A nanobody against a putative quinol monooxygenase

The starting design was a nanobody that sat across helices and neighboring strands of a putative quinol monooxygenase from Alphaproteobacteria. The structures and all effects on binding were computed predictions, not measurements.

Target sequence: MFAVTVTFQVDPSQITPFKAAMRINAQSTLTQEEGCRQFDVCTTPERPSEVFLYEIYDNEAAFKSHMTTSHFEAFGQATKGMVISKDVKLFSEVQR

Starting nanobody: QVQLQESGGGLVQPGGSLRLSCAASGRISRTDIMGWFRQAPGKGREFVASINVLLGKTDYTDSVKGRFTISRDNAKNTMYLQMNNLKPEDTATYYCARDQLSSGAAFRTGAEHWGQGTQVTVSS

Folding the sequences together gives this model.
């Protein structure tokens, strides 16, 4: 298994359309990519402009394939200019 | 935060070559997409080239294909733009740029982190 975490800090004025675009991306990833095992979109009221992703793929190749999908491209285009920052971490070892 | 510093600009005759460097203050991540943009006087900033580190894929604007090559040296934490067969229309300030987990098309429209720029002048 291969895990990916992403923490987005989003422009507060654009958090609603960002979360809408993220919902589409998460749903498309889960339904269209056999190599995606889990794609969680996490938020909390205490940090309303922060969005955390926890993603699990079969392997690194599956994650690379995810980055070539049309829904990943569509998400990037739809959210252009909305993100203040993001922090991405890759994990090659996952134990459950 | 990663900071970007360009170098290698200068004055060159048409048909000449230059190699631009972009040094990053922090380590270039496997999740980075990095690239070059340029801005001629009185014009908007335009995409030149990019490299997606994880995928190992490069992209170029049409006007530089076959003349420019983007590359990186992991040991030196540096990205390069080799510019061959330079033309007067390549005259611009060149900016190094960086994003994480960005699509190639999204990167073409701009990045979140920018260097200060280095001047390239191609004139007879």
């Amino acid at each position: 298994m291969f895990a990916v975490t992403v923490t987005f800090q989003v422009d507060p004025s654009q958090i609603t359309p960002f979360k809408a675009a993220m919902r589409i991306n998460a749903q498309s990833t889960l339904t269209q990519e056999e190599g995606c095992r889990q794609f969680d979109v996490c938020t909390t009221p205490e940090r309303p402009s922060e969005v955390f992703l926890y993603e699990i793929y079969d392997n690194e190749a599956a994650f690379k394939s995810h980055m070539t999908t049309s829904h990943f491209e569509a998400f990037g285009q739809a959210t252009k200019g909305m993100v203040i920052s993001k922090d991405v971490k890759l994990f090659s070892e996952v134990q459950r | 935060q990663v900071q970007l510093q360009e170098s290698g600009g200068g004055l060159v005759q048409p048909g000449g070559s230059l190699r631009l460097s972009c040094a990053a203050s922090g380590r270039i991540s496997r999740t980075d997409i990095m690239g070059w943009f340029r801005q001629a006087p009185g014009k908007g900033r335009e995409f030149v080239a990019s490299i997606n580190v994880l995928l190992g894929k490069t992209d170029y604007t049409d006007s530089v294909k076959g003349r420019f090559t983007i590359s990186r040296d992991n040991a030196k934490n540096t990205m390069y733009l080799q510019m061959n067969n330079l033309k007067p229309e390549d005259t611009a300030t060149y900016y190094c740029a960086r994003d994480q987990l960005s699509s190639g098309a999204a990167f073409r429209t701009g990045a979140e982190h920018w260097g200060q720029g280095t001047q390239v002048t191609v004139s007879s």

Numbering ran sequentially along each chain, without an antibody scheme. In CDR1, R30 formed a salt bridge with target E60, and T31 lay against target V88 and L90. From CDR2, L54 and L55 leaned on the target helix bearing K64 and M67. CDR3 ran from the target strand at K86 and V88, across helical F72, E73 and G76, to the loop at K80.

The first candidate carried L101Y, replacing a CDR3 leucine that touched target F63, M67 and V88. It ranked better and became the template, the design on which further edits were made. The tyrosine reached target V6, F8, L53 and F72, kept F63 and V88, and hydrogen-bonded to E55, while its backbone bonded to K86. The longer side chain probably filled a largely hydrophobic pocket and offered the glutamate there a polar partner.

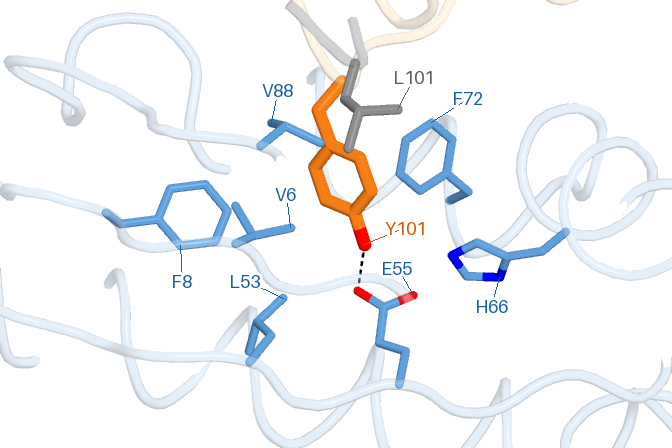
L101Y among target V6, F8, L53, E55, F72 and V88, with the old side chain gray, the new one orange and target residues blue. These views use one predicted model apiece and draw its polar contacts as dashes; the text goes by what most predictions agree on, which may be fewer bonds.

Q100V altered the adjacent glutamine, which touched target K86 and V88 and bonded to K86 through both side chain and backbone. The ranking hardly moved, and the template stayed. Valine kept the backbone bond and the packing against K86, suggesting that the glutamine's amide contributed little.

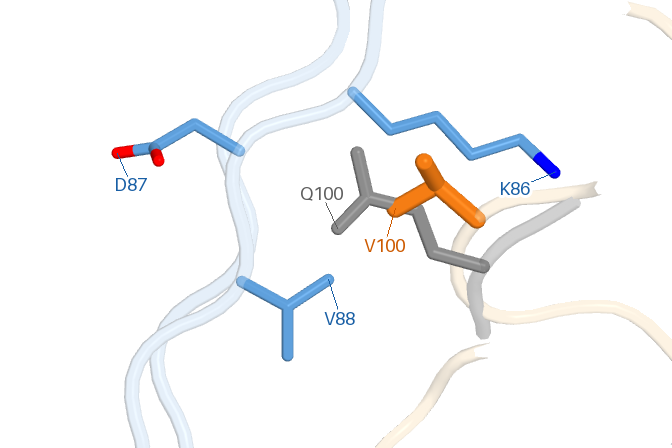
Q100V beside target K86, D87 and V88.

S102T added a methyl group to a CDR3 serine that only grazed target M67, F72 and K86. This was predicted to strengthen binding and was carried forward. Threonine itself still made little contact, but binder A106 now lay against target Q77, and binder T109 hydrogen-bonded to it. The benefit may have come indirectly, through the shape of the loop.

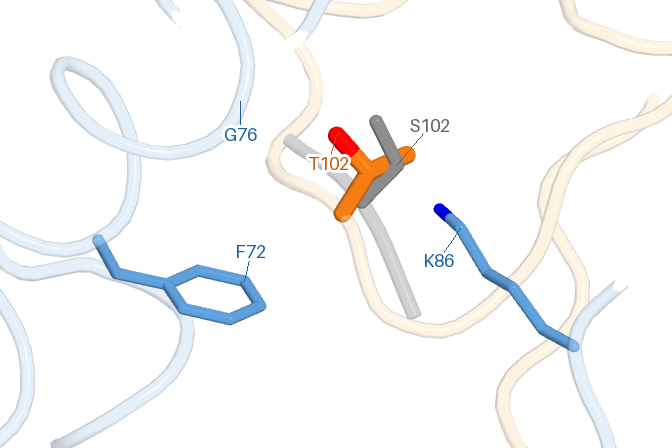
S102T near target F72, G76 and K86.

T102Y put an aromatic ring in place of that loosely contacting threonine. The candidate scored below the template. Tyrosine rested on target G76 and hydrogen-bonded to its backbone and to K80, while binder Q100 and A105 lost bonds to target K86 and Q77, respectively. Accommodating the rigid ring perhaps cost more than its contacts returned.

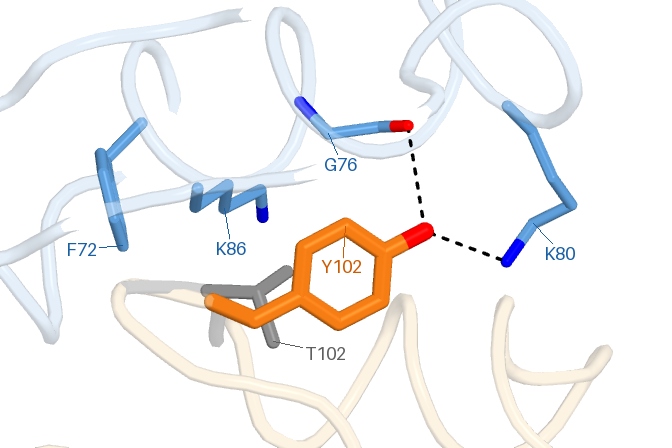
T102Y with target F72, G76, K80 and K86.

Y101L restored leucine where tyrosine had reached target V6, F8, L53 and E55. It ranked far worse. Leucine retained target F63, F72 and V88 and touched M67, but gave up the deeper contacts and the bond to E55, supporting the idea that this pocket rewarded reach.

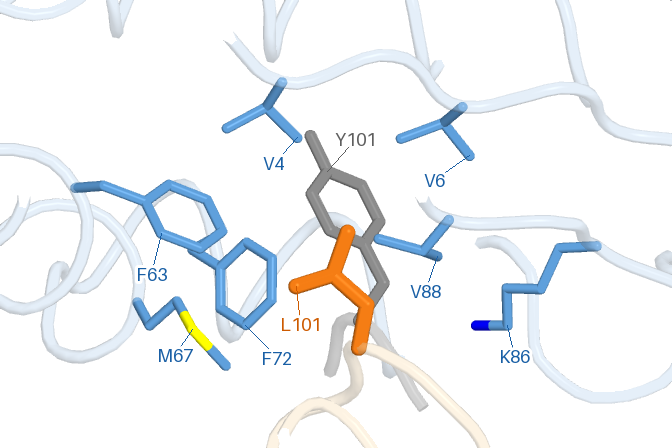
Y101L among target V6, F63, M67, F72 and V88.

D99V removed a CDR3 aspartate that by now formed a salt bridge with target K86. The edit was predicted to destabilize the complex severely. Valine scarcely reached the lysine and no other contacts changed, so the lost charge pair was the likely cause.

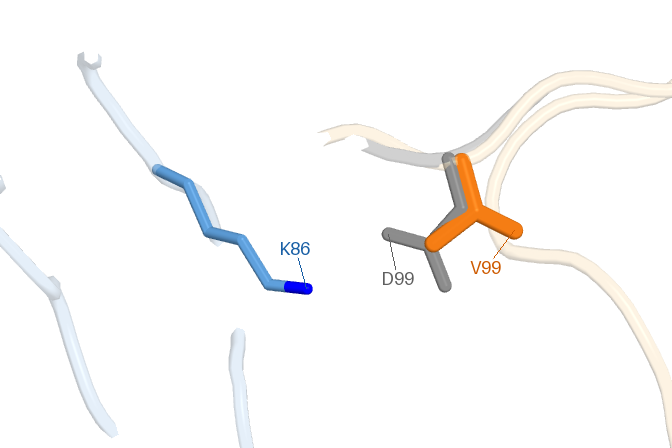
D99V next to target K86.

Q100V came up again, now alongside T102, with the glutamine still bonded to target K86 and touching V88. This time it scored above the template and was kept. Valine lay against both residues and retained the backbone bond, and binder Y101 regained a backbone bond to target K86 that had vanished with S102T. A beta-branched residue may have suited the backbone along this strand, though the benefit apparently depended on the surrounding loop.

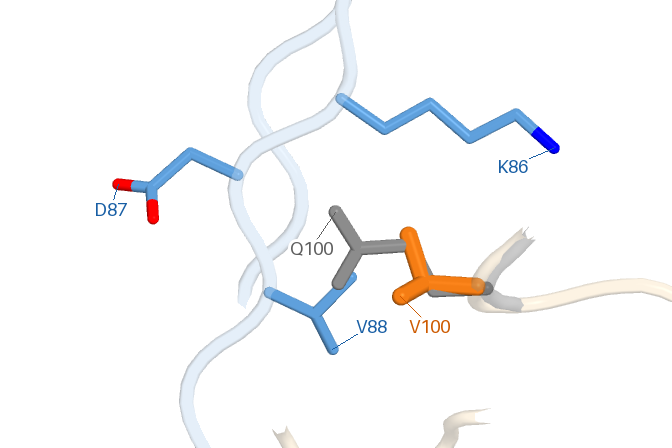
Q100V in the T102 background, beside target K86, D87 and V88.

In CDR1, T31I replaced a threonine resting on target F63 and L90. It was predicted to be harmful. Isoleucine touched target V88 instead of either former partner, so the larger side chain probably fitted this spot less well despite being more hydrophobic.

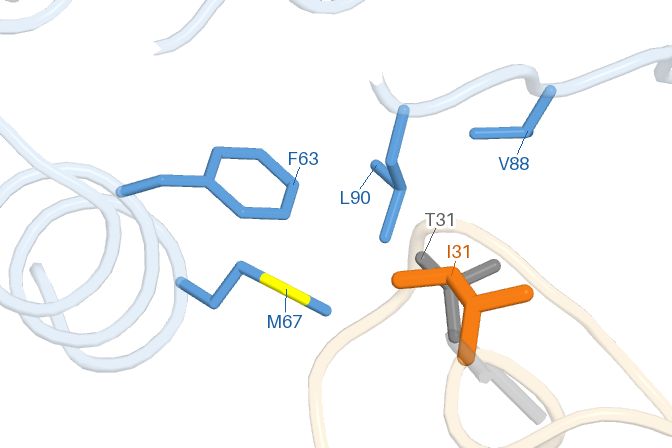
T31I near target F63, M67, V88 and L90.

G110P changed the CDR3 glycine whose backbone hydrogen-bonded to target K80. The candidate scored far below the template. It could not be placed reliably on the target, leaving its contacts unknown. Proline lacks an amide hydrogen and restricts the backbone, and either property could have disrupted this part of the loop.

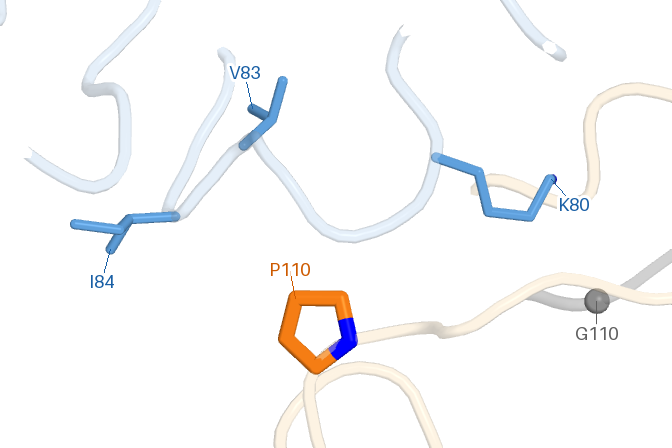
G110P laid onto the template's pose, near target K80, V83 and I84.

L55G stripped the side chain from a CDR2 leucine lying against target K64. This was predicted to weaken binding greatly. Glycine made no lasting contact, and binder L54 also came away from target F63. The leucine likely both covered the lysine's aliphatic stem and steadied its own neighbor.

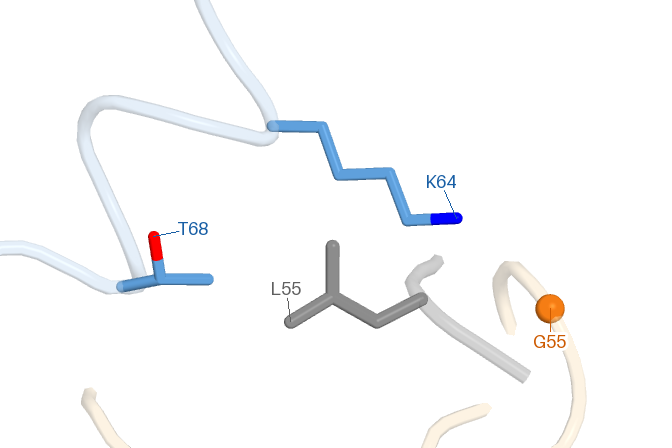
L55G beside target K64 and T68.

L54W enlarged that neighboring leucine, which touched target F63 and K64. It ranked far worse than the template. Tryptophan kept both partners, added target E60, M67 and L90, and hydrogen-bonded to E60. These contacts did not explain the result, although the indole may have been too bulky to sit comfortably against the helix.

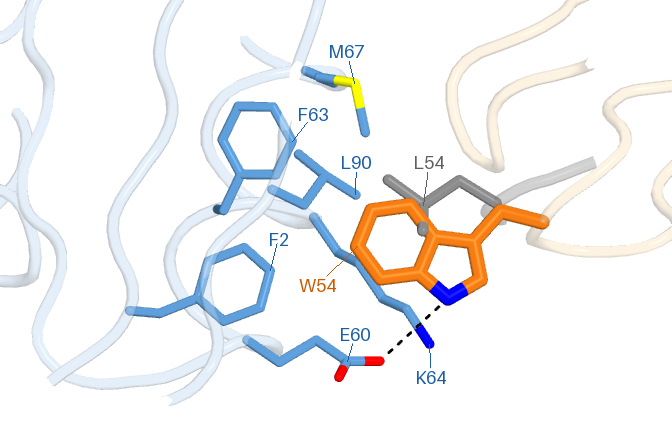
L54W among target E60, F63, K64, M67 and L90.

T102M lengthened the threonine that brushed target M67, F72, G76 and K86. It was predicted to be harmless but offered no gain, so threonine stayed. Methionine settled against target G76, its flexibility perhaps letting it fit where tyrosine had been costly.

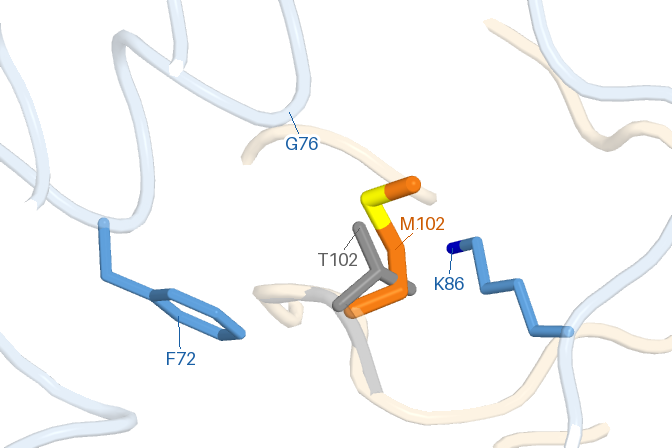
T102M near target F72, G76 and K86.

A106D introduced a charge at a CDR3 alanine that nestled against target G76 and Q77 and bonded through its backbone to K80. The candidate scored below the template. Aspartate touched target E73 and G76 and bonded to the backbone of Q77, but binder A105 and T109 both lost their bonds to Q77. The extra size likely disturbed the loop's close approach to the helix.

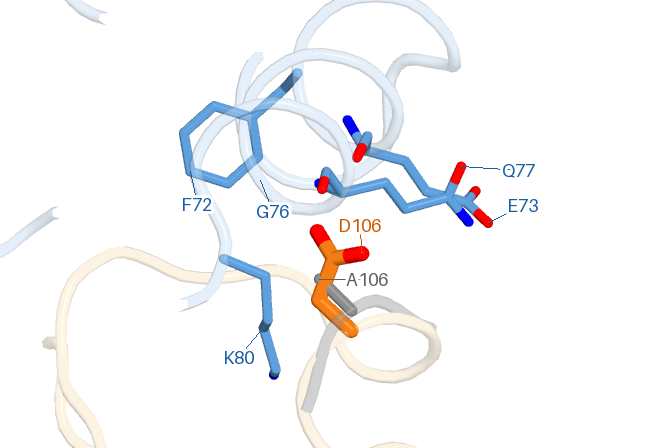
A106D against target E73, G76, Q77 and K80.

V100I added a carbon to the valine lying on target K86 and V88. It ranked about level, and valine was retained. Isoleucine reproduced the packing and the backbone bond, so either branched side chain seemed sufficient.

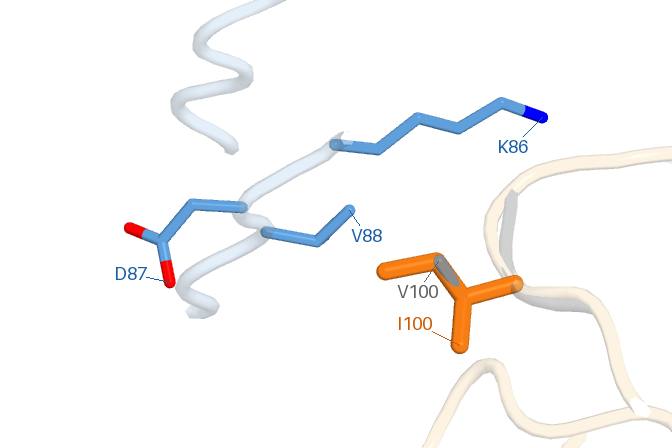
V100I beside target K86, D87 and V88.

Y101L was then tried with V100 present, again removing the ring that occupied the pocket and bonded to target E55. The prediction was a much less stable complex. Leucine touched target F63, M67 and V88 and kept the backbone bond to K86, but the deeper contacts disappeared, as did the salt bridge from binder D99. The valine next door evidently could not compensate.

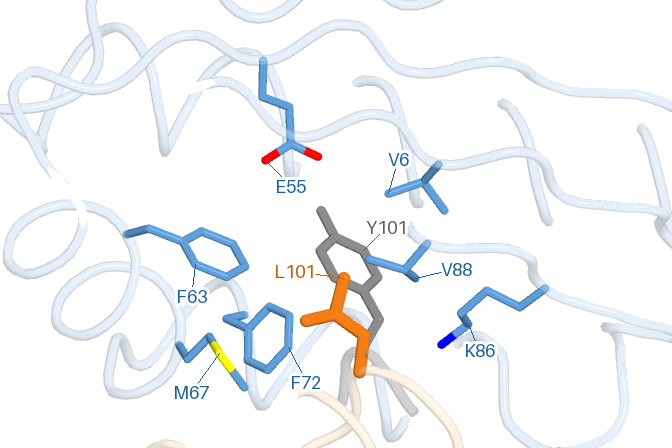
Y101L in the V100 background, among target V6, E55, F63, M67 and V88.

L54D put an acidic side chain in place of the CDR2 leucine resting on target F63 and K64. It was predicted to be very harmful. Aspartate formed a salt bridge with K64, but gave up the packing on F63 and sat close to target E60. Lost hydrophobic contact and repulsion between the two acids probably outweighed the new charge pair.

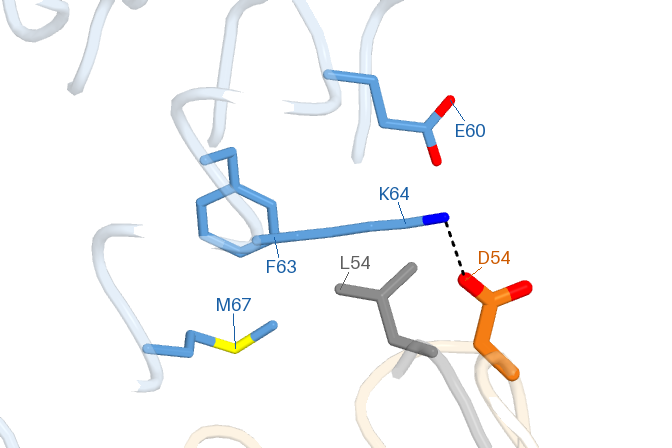
L54D among target E60, F63, K64 and M67.

T109S took a methyl group from the CDR3 threonine that hydrogen-bonded to target Q77. The candidate scored about the same as the template, which stayed in place. Serine made the same bond, suggesting that the methyl group was dispensable.

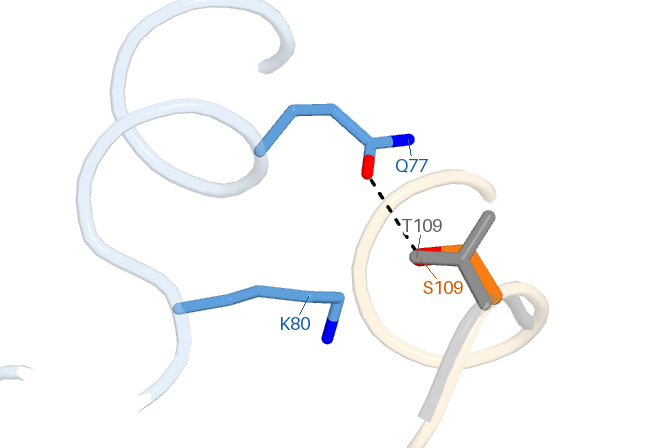
T109S near target Q77 and K80.

Y101Q substituted a flexible polar residue for the tyrosine that filled the pocket and bonded to target E55. It scored far below the template. Glutamine touched target F72, K86 and V88 but made no bond to E55, and binder D99, A105 and T109 lost polar contacts. Hydrogen-bonding ability apparently counted for little without the ring's reach and hydrophobic surface.

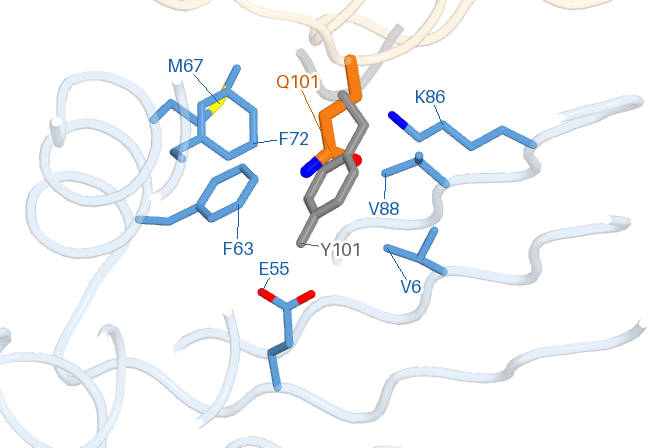
Y101Q among target V6, E55, F63, F72, K86 and V88.

A106Q lengthened the alanine that lay against target G76 and Q77 with its backbone bonded to K80. This ranked far worse. Glutamine still touched G76 and found bonds to target E73 and the backbone of Q77, but lost the bond to K80, while binder A105 and T109 again lost theirs to Q77. As with aspartate, there seemed to be too little room for a larger side chain.

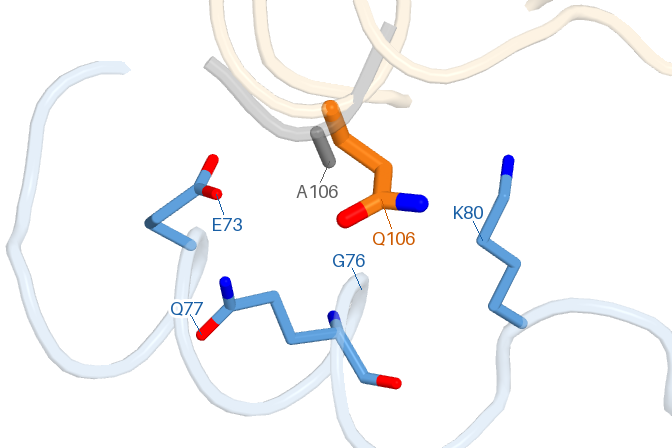
A106Q against target E73, G76, Q77 and K80.

The best design overall carried Q100V, L101Y and S102T, side by side in CDR3. It ranked far better than the starting nanobody, and its interface was predicted with confidence.

Final nanobody: QVQLQESGGGLVQPGGSLRLSCAASGRISRTDIMGWFRQAPGKGREFVASINVLLGKTDYTDSVKGRFTISRDNAKNTMYLQMNNLKPEDTATYYCARDVYTSGAAFRTGAEHWGQGTQVTVSS

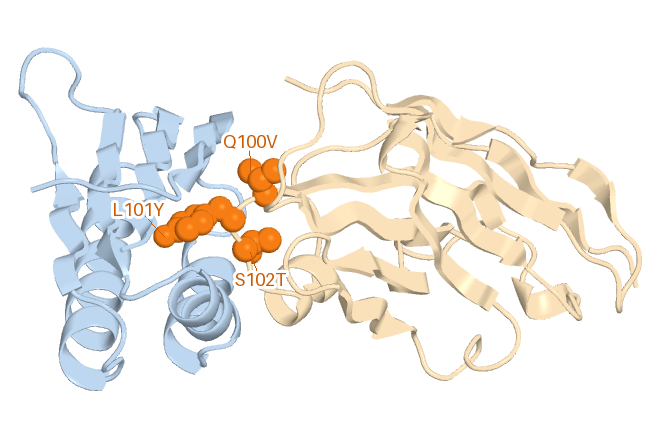
The whole final complex, with the target pale blue, the nanobody pale orange and the side chains from Q100V, L101Y and S102T as orange spheres.

The predictions favored an interface built around a tyrosine at binder position 101, reaching into the hydrophobic pocket of target V6, F8, L53, F63, F72 and V88 and hydrogen-bonding to E55. Beside it, they favored an aspartate at 99 to pair with target K86, valine or isoleucine at 100 along the strand, and threonine at 102, where methionine did about as well. Further along CDR3, they preferred a small alanine at 106 against the helix and a glycine at 110 by target K80, and accepted either threonine or serine at 109 as a partner for target Q77. In CDR2, leucines at 54 and 55 suited the target surface at F63 and K64. On the binder, they argued against leucine or glutamine in the pocket, loss of the charge at 99 or the side chain at 55, extra bulk at 31, 54 or 106, tyrosine at 102, proline at 110, and an acid at 54 next to target E60.